An arginine on a loop near the end of the target chain, with another arginine and lysines close by, gives this site a strongly positive edge. The target is N-alpha-acetyltransferase 40 from Chaetothyriales, and the site also takes in a basic N-terminal stretch and strands bearing aromatic and acidic residues.

Target sequence: MAEPDRKRPRRNGDRSKLDAAPKEKLVEQVNALSGLEFFTKYGTSGAEGTSLAPCKPVKWTAADIPSQVLEQCLSLIESTSKEDYENSEIKWSASKKRKEMKLPDMKYIVLLDEKSDVAGFISLMVTYEDGYEVLYIYEIHFKAEWQGKGVGRKLMSAVESIGRNVGLVKVMLTVFKANSRAVRWYTKLGYVEDEFSPGPRKLRNGTVKEPNYIILSKTLKG

The starting design is a minibinder of 94 residues: DEELEEELRELLEELREYEDDELYFDPDEELGELAMEIKDLVRERFGPMPGMEQEIGNIEFEYYNGILTIRDKEYDITYSIERFPDGEFLLRRR

Nothing here is measured: every structure and outcome is a computed prediction.

At the start, the binder's second helix forms salt bridges with the target's E129, D130, R201, R204 and K209. The following loop lays binder P48 and M49 against target tyrosines, while binder residues 63 to 66 meet the target strand around Y128. Each round applies one or two swaps to the current lead, meaning the best design so far.

## Round 1: position 20

What happens when D20->E lengthens an acidic side chain in a binder loop?

The swap is predicted to be tolerated, with no gain. Neither residue holds a steady contact with the target, and the charge is unchanged. Elsewhere, binder E29 loses its salt bridge to target R10 at no evident cost. The starting design remains the current lead.

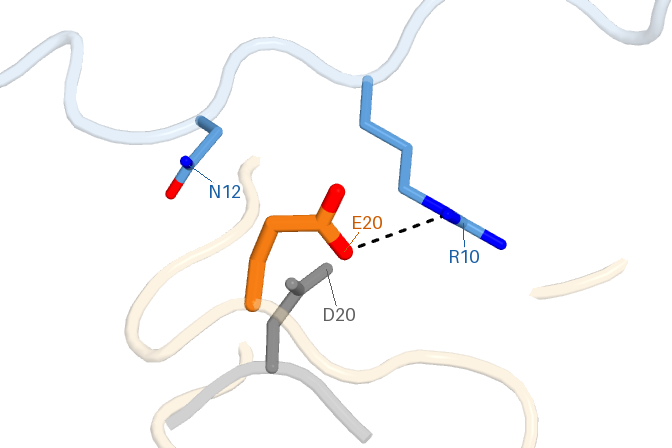
Binder swap D20->E near target R10 and N12, with the old side chain gray, the new one orange and target residues blue. The close-ups each come from a single predicted structure, whose polar contacts are dashed; the discussion ignores those that don't recur across predictions.

## Round 2: position 30

How does E30->Y, in the binder's second helix, affect the complex?

Computed binding stays about level. The glutamate lies against target R6 and pairs with its charge, whereas the neutral tyrosine finds no lasting partner. That salt bridge appears dispensable, but the swap is not kept.

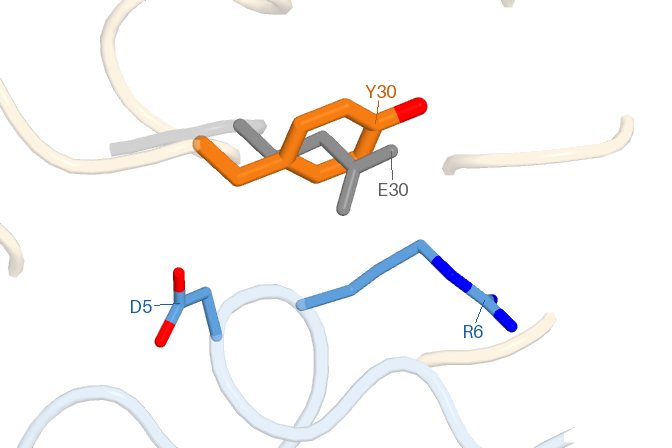
Binder swap E30->Y beside target D5 and R6.

## Round 3: position 40

What does D40->R, a charge reversal further along that helix, do?

The predicted effect is neutral, so the current lead stands. The aspartate only grazes target P198 and R201. Arginine reaches further, hydrogen bonding to the backbone of target G199 and K209, but it also rests against target R201. Repulsion between these positive charges may cancel the benefit of the new bonds.

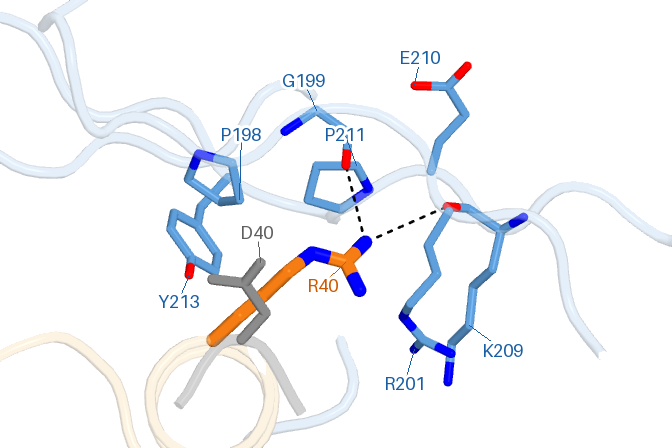
Binder swap D40->R among target P198, G199, R201 and K209.

## Round 4: positions 14 and 49

How does the binder fare with E14->L in its first helix and M49->P in the loop after its second?

The pair is predicted to be tolerated, and is not carried forward. Leucine gives up the glutamate's salt bridge to target R204. Methionine touches target Y136 and Y138, while proline keeps only Y138. Neighboring binder P50 may compensate, since it now meets target Y136 and hydrogen bonds through its backbone to Y138.

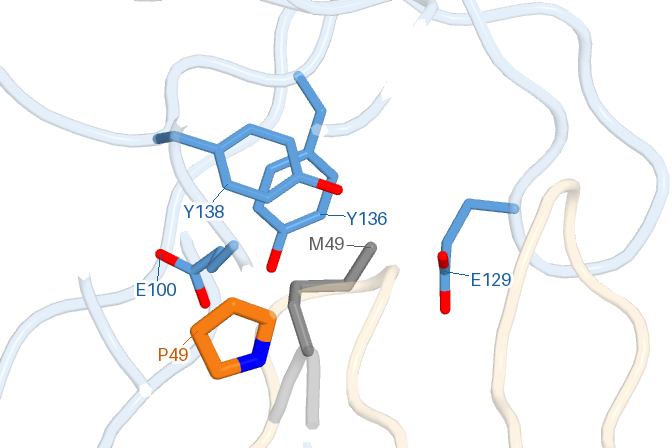
Binder swap M49->P with target E100, E129, Y136 and Y138.

## Round 5: position 40

What follows when D40->F puts an aromatic ring on the binder's second helix?

This swap is predicted to stabilize the complex, and it enters the current lead. Where aspartate hardly reaches the target, phenylalanine nestles against its P198, R201, L203, K209 and P211. Prolines, leucine and the carbon stems of basic side chains offer a nonpolar surface despite the charges around them. Since arginine brought no gain here, covering that surface probably matters more than simply removing the acid.

Nearby contacts shift too: target R201 trades binder E7 for E33 as a salt bridge partner, and binder L11 settles against target R204.

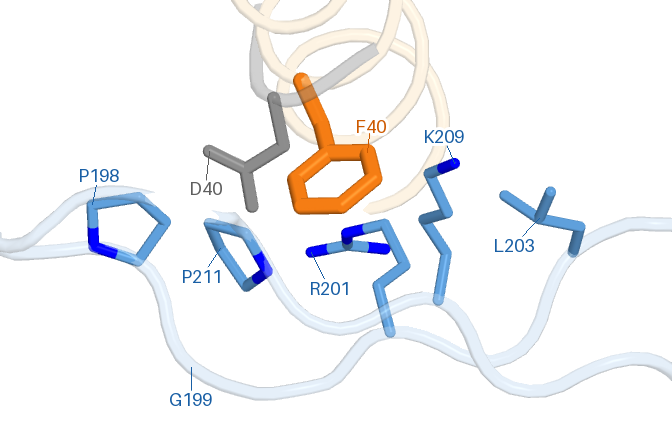
Binder swap D40->F among target P198, R201, L203, K209 and P211.

## Round 6: position 83

Does R83->K, in the binder's fifth strand, make a difference?

Very little, by the calculation, and it is set aside. Both positive side chains lie against the target's acidic D130. Lysine adds contact with target F196 and a backbone hydrogen bond with G131, but binder K39 loses its salt bridge to D130, so the changes may balance.

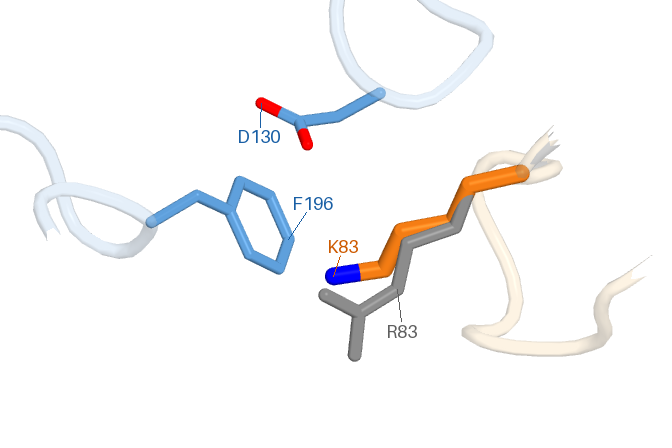
Binder swap R83->K next to target D130 and F196.

## Round 7: position 11

What is the effect of L11->E in the binder's first helix?

Computed binding hardly moves, and the leucine stays. Glutamate preserves its packing against target R204 and adds a salt bridge. Binder E37 meanwhile loses its own bridge to that arginine, which suggests an exchange of partners with no net benefit.

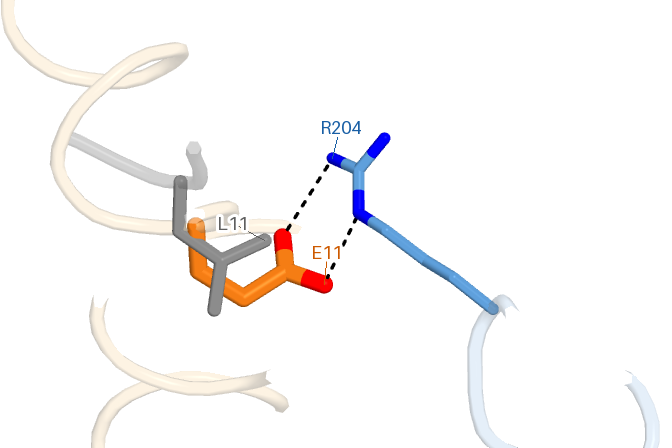
Binder swap L11->E beside target R204.

## Round 8: positions 29 and 83

How do E29->I in a binder loop and R83->F in the fifth strand play out together?

They are predicted to be severely damaging and are dropped. Isoleucine loses the glutamate's contacts with target K7 and R8. Phenylalanine gains a backbone hydrogen bond with target G131 but abandons D130, and binder Y24 shifts from target R15 to L18. Each swap removes a charge that complements its surroundings, a plausible cause, though their shares cannot be separated.

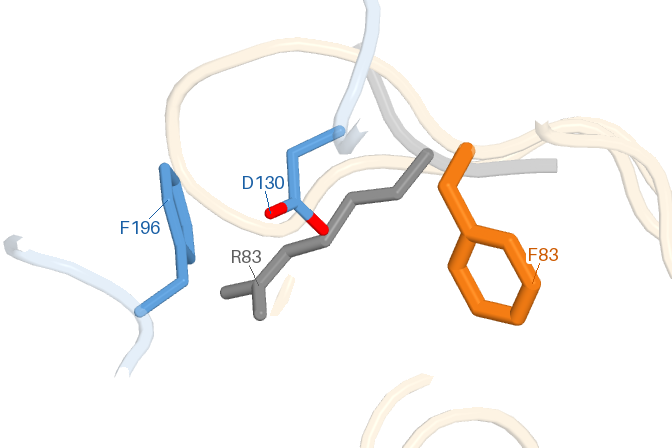
Binder swap R83->F with target D130 and F196.

## Round 9: positions 47 and 84

What comes of combining G47->L, in the loop after the binder's second helix, with F84->Y in its fifth strand?

The predicted effect is negative, so neither is kept. Leucine rests on target I90, which glycine only brushes, but adjacent binder P48 loses target Y213. Tyrosine loosens the contact that phenylalanine makes with target R15. Either a loop deprived of glycine's flexibility or the disturbed ring could be responsible.

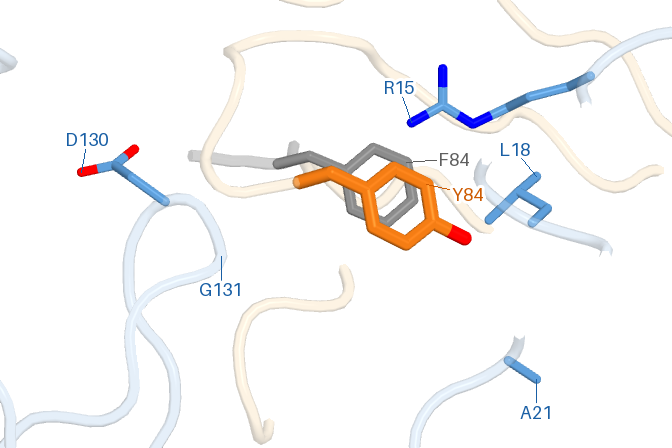
Binder swap F84->Y near target R15, D130 and G131.

## Round 10: position 29

What happens when E29->R reverses the charge at this binder loop position?

Computed binding goes down, and the glutamate is retained. It lies against target K7 and R8, whereas arginine makes only a glancing contact with target R6. A positive side chain is probably unwelcome beside this run of basic residues.

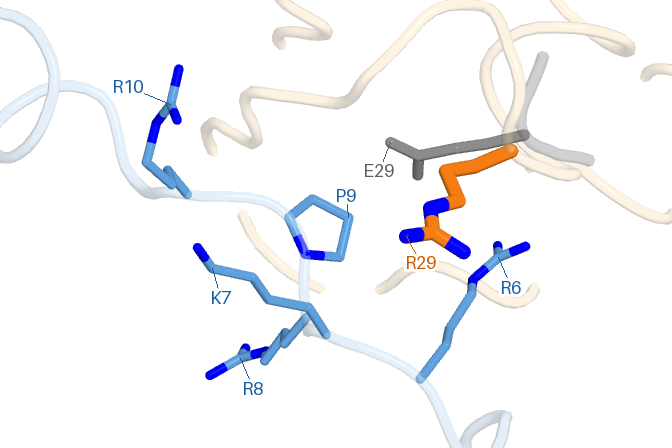
Binder swap E29->R alongside target R6, K7, R8, P9 and R10.

## Round 11: position 23

How does the complex respond to L23->E in the binder's first strand?

The swap is predicted to be tolerated, without displacing the current lead. Leucine's nonpolar contact with target P9 disappears, and glutamate scarcely reaches target R10. New hydrogen bonds elsewhere, including one from binder E7 to target N205, may offset the loss.

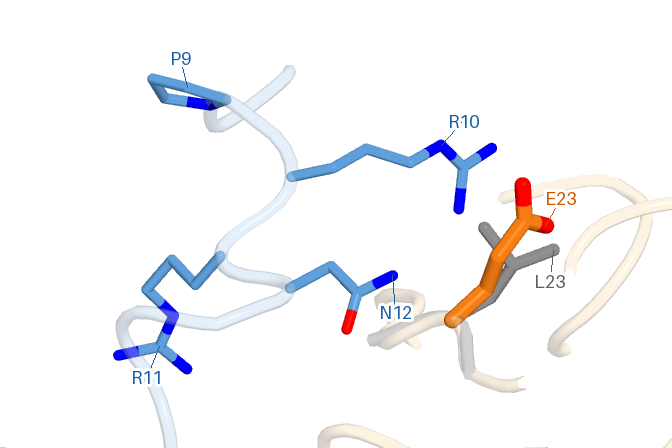
Binder swap L23->E near target P9, R10, R11 and N12.

## Round 12: position 22

What does E22->L do, one residue earlier in the same strand?

The calculation is indifferent to it, and it is not adopted. In the current lead, either side chain merely skims target R10, R11 and N12, so there seems to be little interaction to gain or lose.

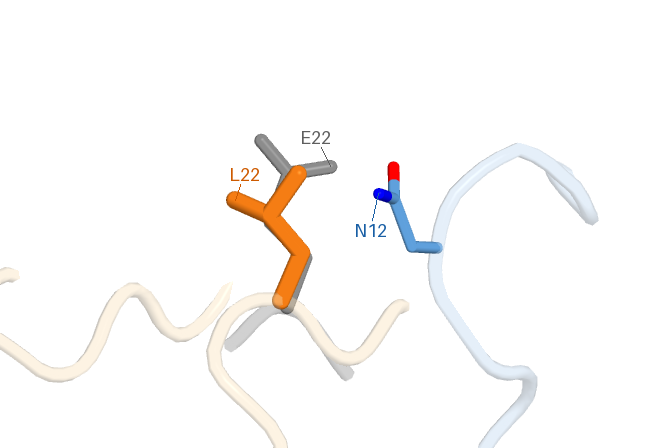
Binder swap E22->L beside target N12.

## Round 13: positions 45 and 85

How does the binder fare with R45->Y in its second helix and P85->R in the loop after its fifth strand?

Predicted binding is essentially unchanged, and so is the current lead. Tyrosine removes a positive charge near target K96 but makes little contact itself. Arginine leans on target Y132, which proline only grazes. Both changes look helpful, and the contacts do not explain the lack of gain.

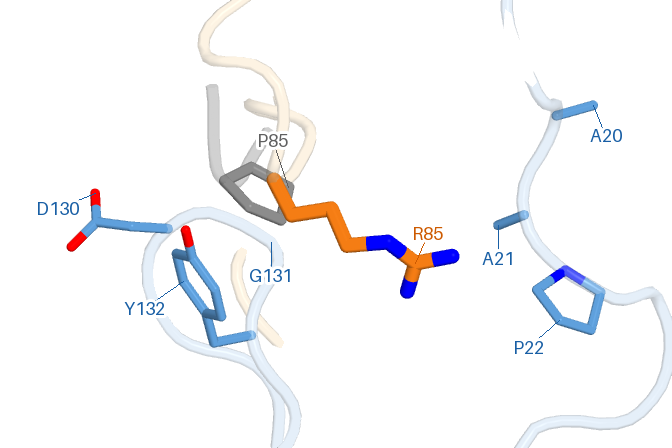
Binder swap P85->R with target D130, G131 and Y132.

## Round 14: positions 37 and 90

What results from E37->L in the binder's second helix together with L90->R in its sixth strand?

The pair is predicted to be advantageous, and both swaps join F40 in the current lead. Direct contacts do not explain why. Leucine surrenders the glutamate's salt bridge with target R204 and sits only loosely by that loop, while position 90 has no steady target contact before or after.

The benefit may be indirect, since binder E44 gains a salt bridge with target K209, a hydrogen bond to the backbone of N212 and packing against Y213. Neither swap can be credited alone.

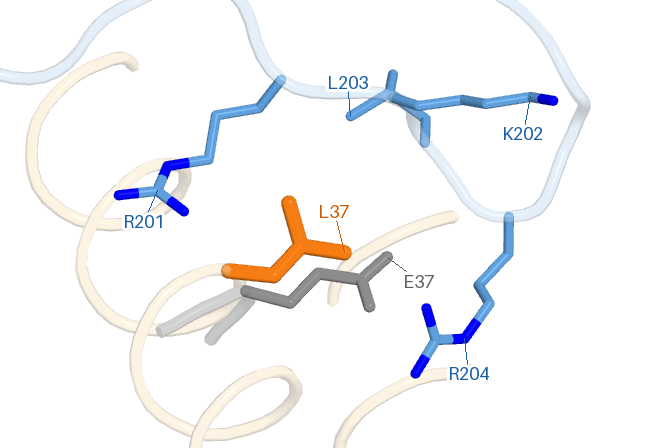
Binder swap E37->L near target R201, K202, L203 and R204.

## Round 15: positions 20 and 66

What do D20->Y and G66->Q, in separate binder loops, do together?

They are predicted to destabilize the complex greatly and are discarded. Tyrosine loses the salt bridge that D20 now makes with target R11. Glutamine contacts target Y128, E129 and G131, but the glycine's backbone hydrogen bond with Y128 is gone, as is the bridge from binder K39 to target E129. A side chain may disrupt this close backbone approach, although the loss at position 20 could also contribute.

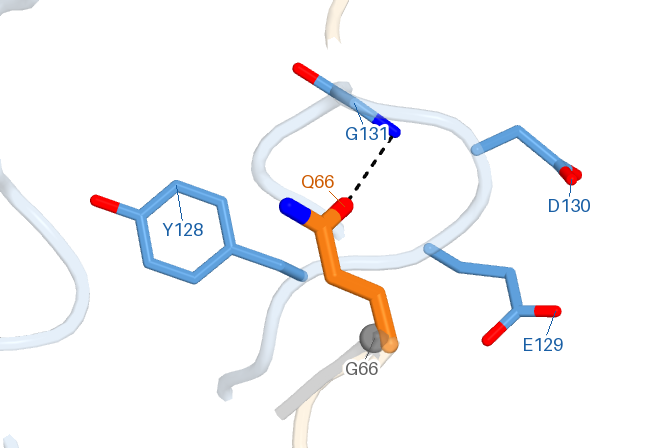
Binder swap G66->Q beside target Y128, E129, D130 and G131.

## Round 16: position 64

What is the consequence of Y64->R in the binder's third strand?

It is predicted to be tolerated, though it is not retained. Tyrosine lies against target L103 and M125 and hydrogen bonds to D105, while arginine holds no steady contact. The contacts leave unexplained why this loss costs so little.

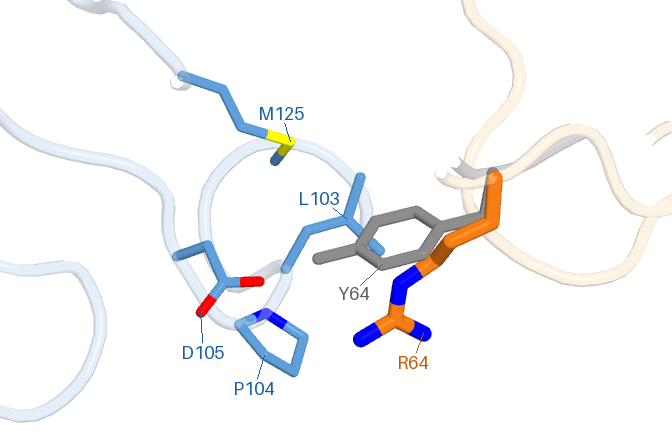
Binder swap Y64->R with target L103, P104, D105 and M125.

## Round 17: positions 29 and 84

How do the binder loop swap E29->H and the strand swap F84->W work out?

Computed binding holds steady, and the current lead stays. Histidine keeps contact with target K7, hydrogen bonds to its backbone and reaches P9. Being mostly uncharged, it may avoid the repulsion proposed for arginine. Tryptophan stays on target R15 and extends to D19. These additions may be offset elsewhere, as binder E44 loses its bridge to target K209.

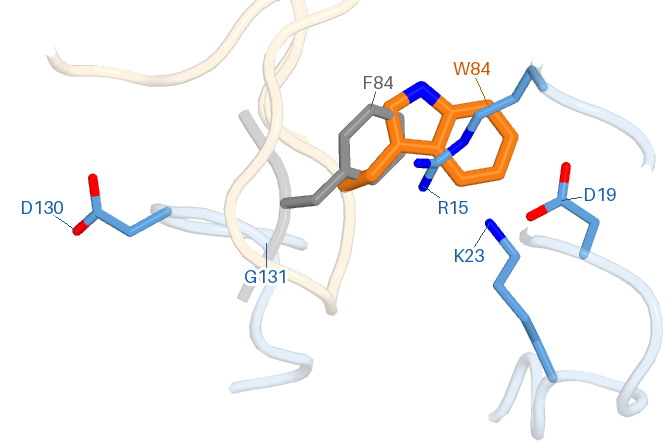
Binder swap F84->W near target R15, D19 and K23.

## Round 18: positions 11 and 54

What happens with L11->D in the binder's first helix and Q54->W in its second strand?

The combination is strongly disfavored by the calculation and is rejected. Aspartate trades leucine's packing on target R204 for a salt bridge. Tryptophan loses the glutamine's hydrogen bond to target K96 and finds no replacement, while binder E44 loses its bonds to target K209 and N212. The earlier tolerance of glutamate at position 11 casts suspicion on Q54->W, but the shorter aspartate may share the blame.

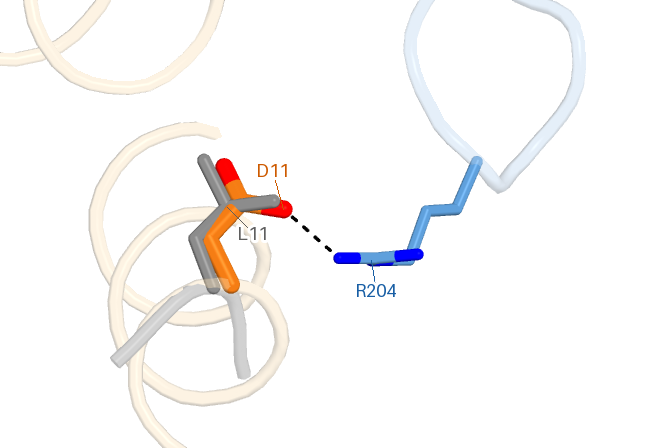
Binder swap L11->D beside target R204.

## The resulting design

The best design overall carries E37->L, D40->F and L90->R. Its modelled interface is confident, and the calculation favors it over the start by a large margin.

Final sequence: DEELEEELRELLEELREYEDDELYFDPDEELGELAMLIKFLVRERFGPMPGMEQEIGNIEFEYYNGILTIRDKEYDITYSIERFPDGEFRLRRR

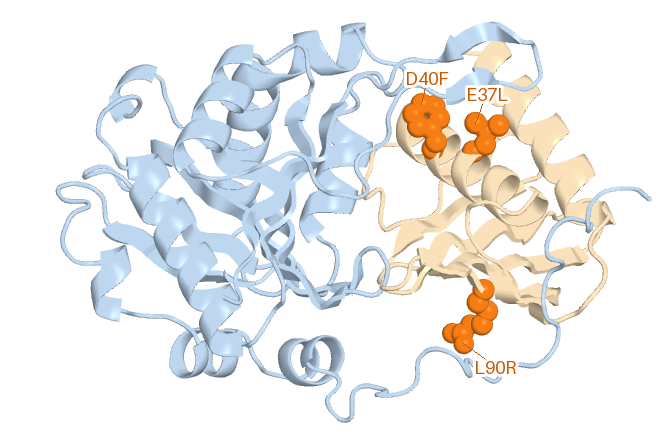
The whole final complex, with the target pale blue, the binder pale orange and side chains that differ from the start shown as orange spheres.

## What this target wants

The predictions most clearly favor a large nonpolar ring at binder position 40, covering the target surface around P198 and P211. They also favor L37 and R90 as a pair, with binder E44 engaging target K209, N212 and Y213. The modelled interface further rests on binder P48 and M49 against target tyrosines, and on positive K39 and R43 beside target E129.

Results from paired swaps suggest keeping binder glycines at 47 and 66, a hydrogen-bonding glutamine at 54, an acid at 20, a positive residue at 83, and a ring at 84 that stays against target R15. Binder position 11 accepts leucine or glutamate, both of which pack against target R204.

The predictions disfavor arginine at binder position 29, beside the target's basic N-terminal stretch, and both combinations that replace an interface glycine. They also give little reason to chase extra salt bridges to the target's loop arginines, which often come and go with no change in computed binding.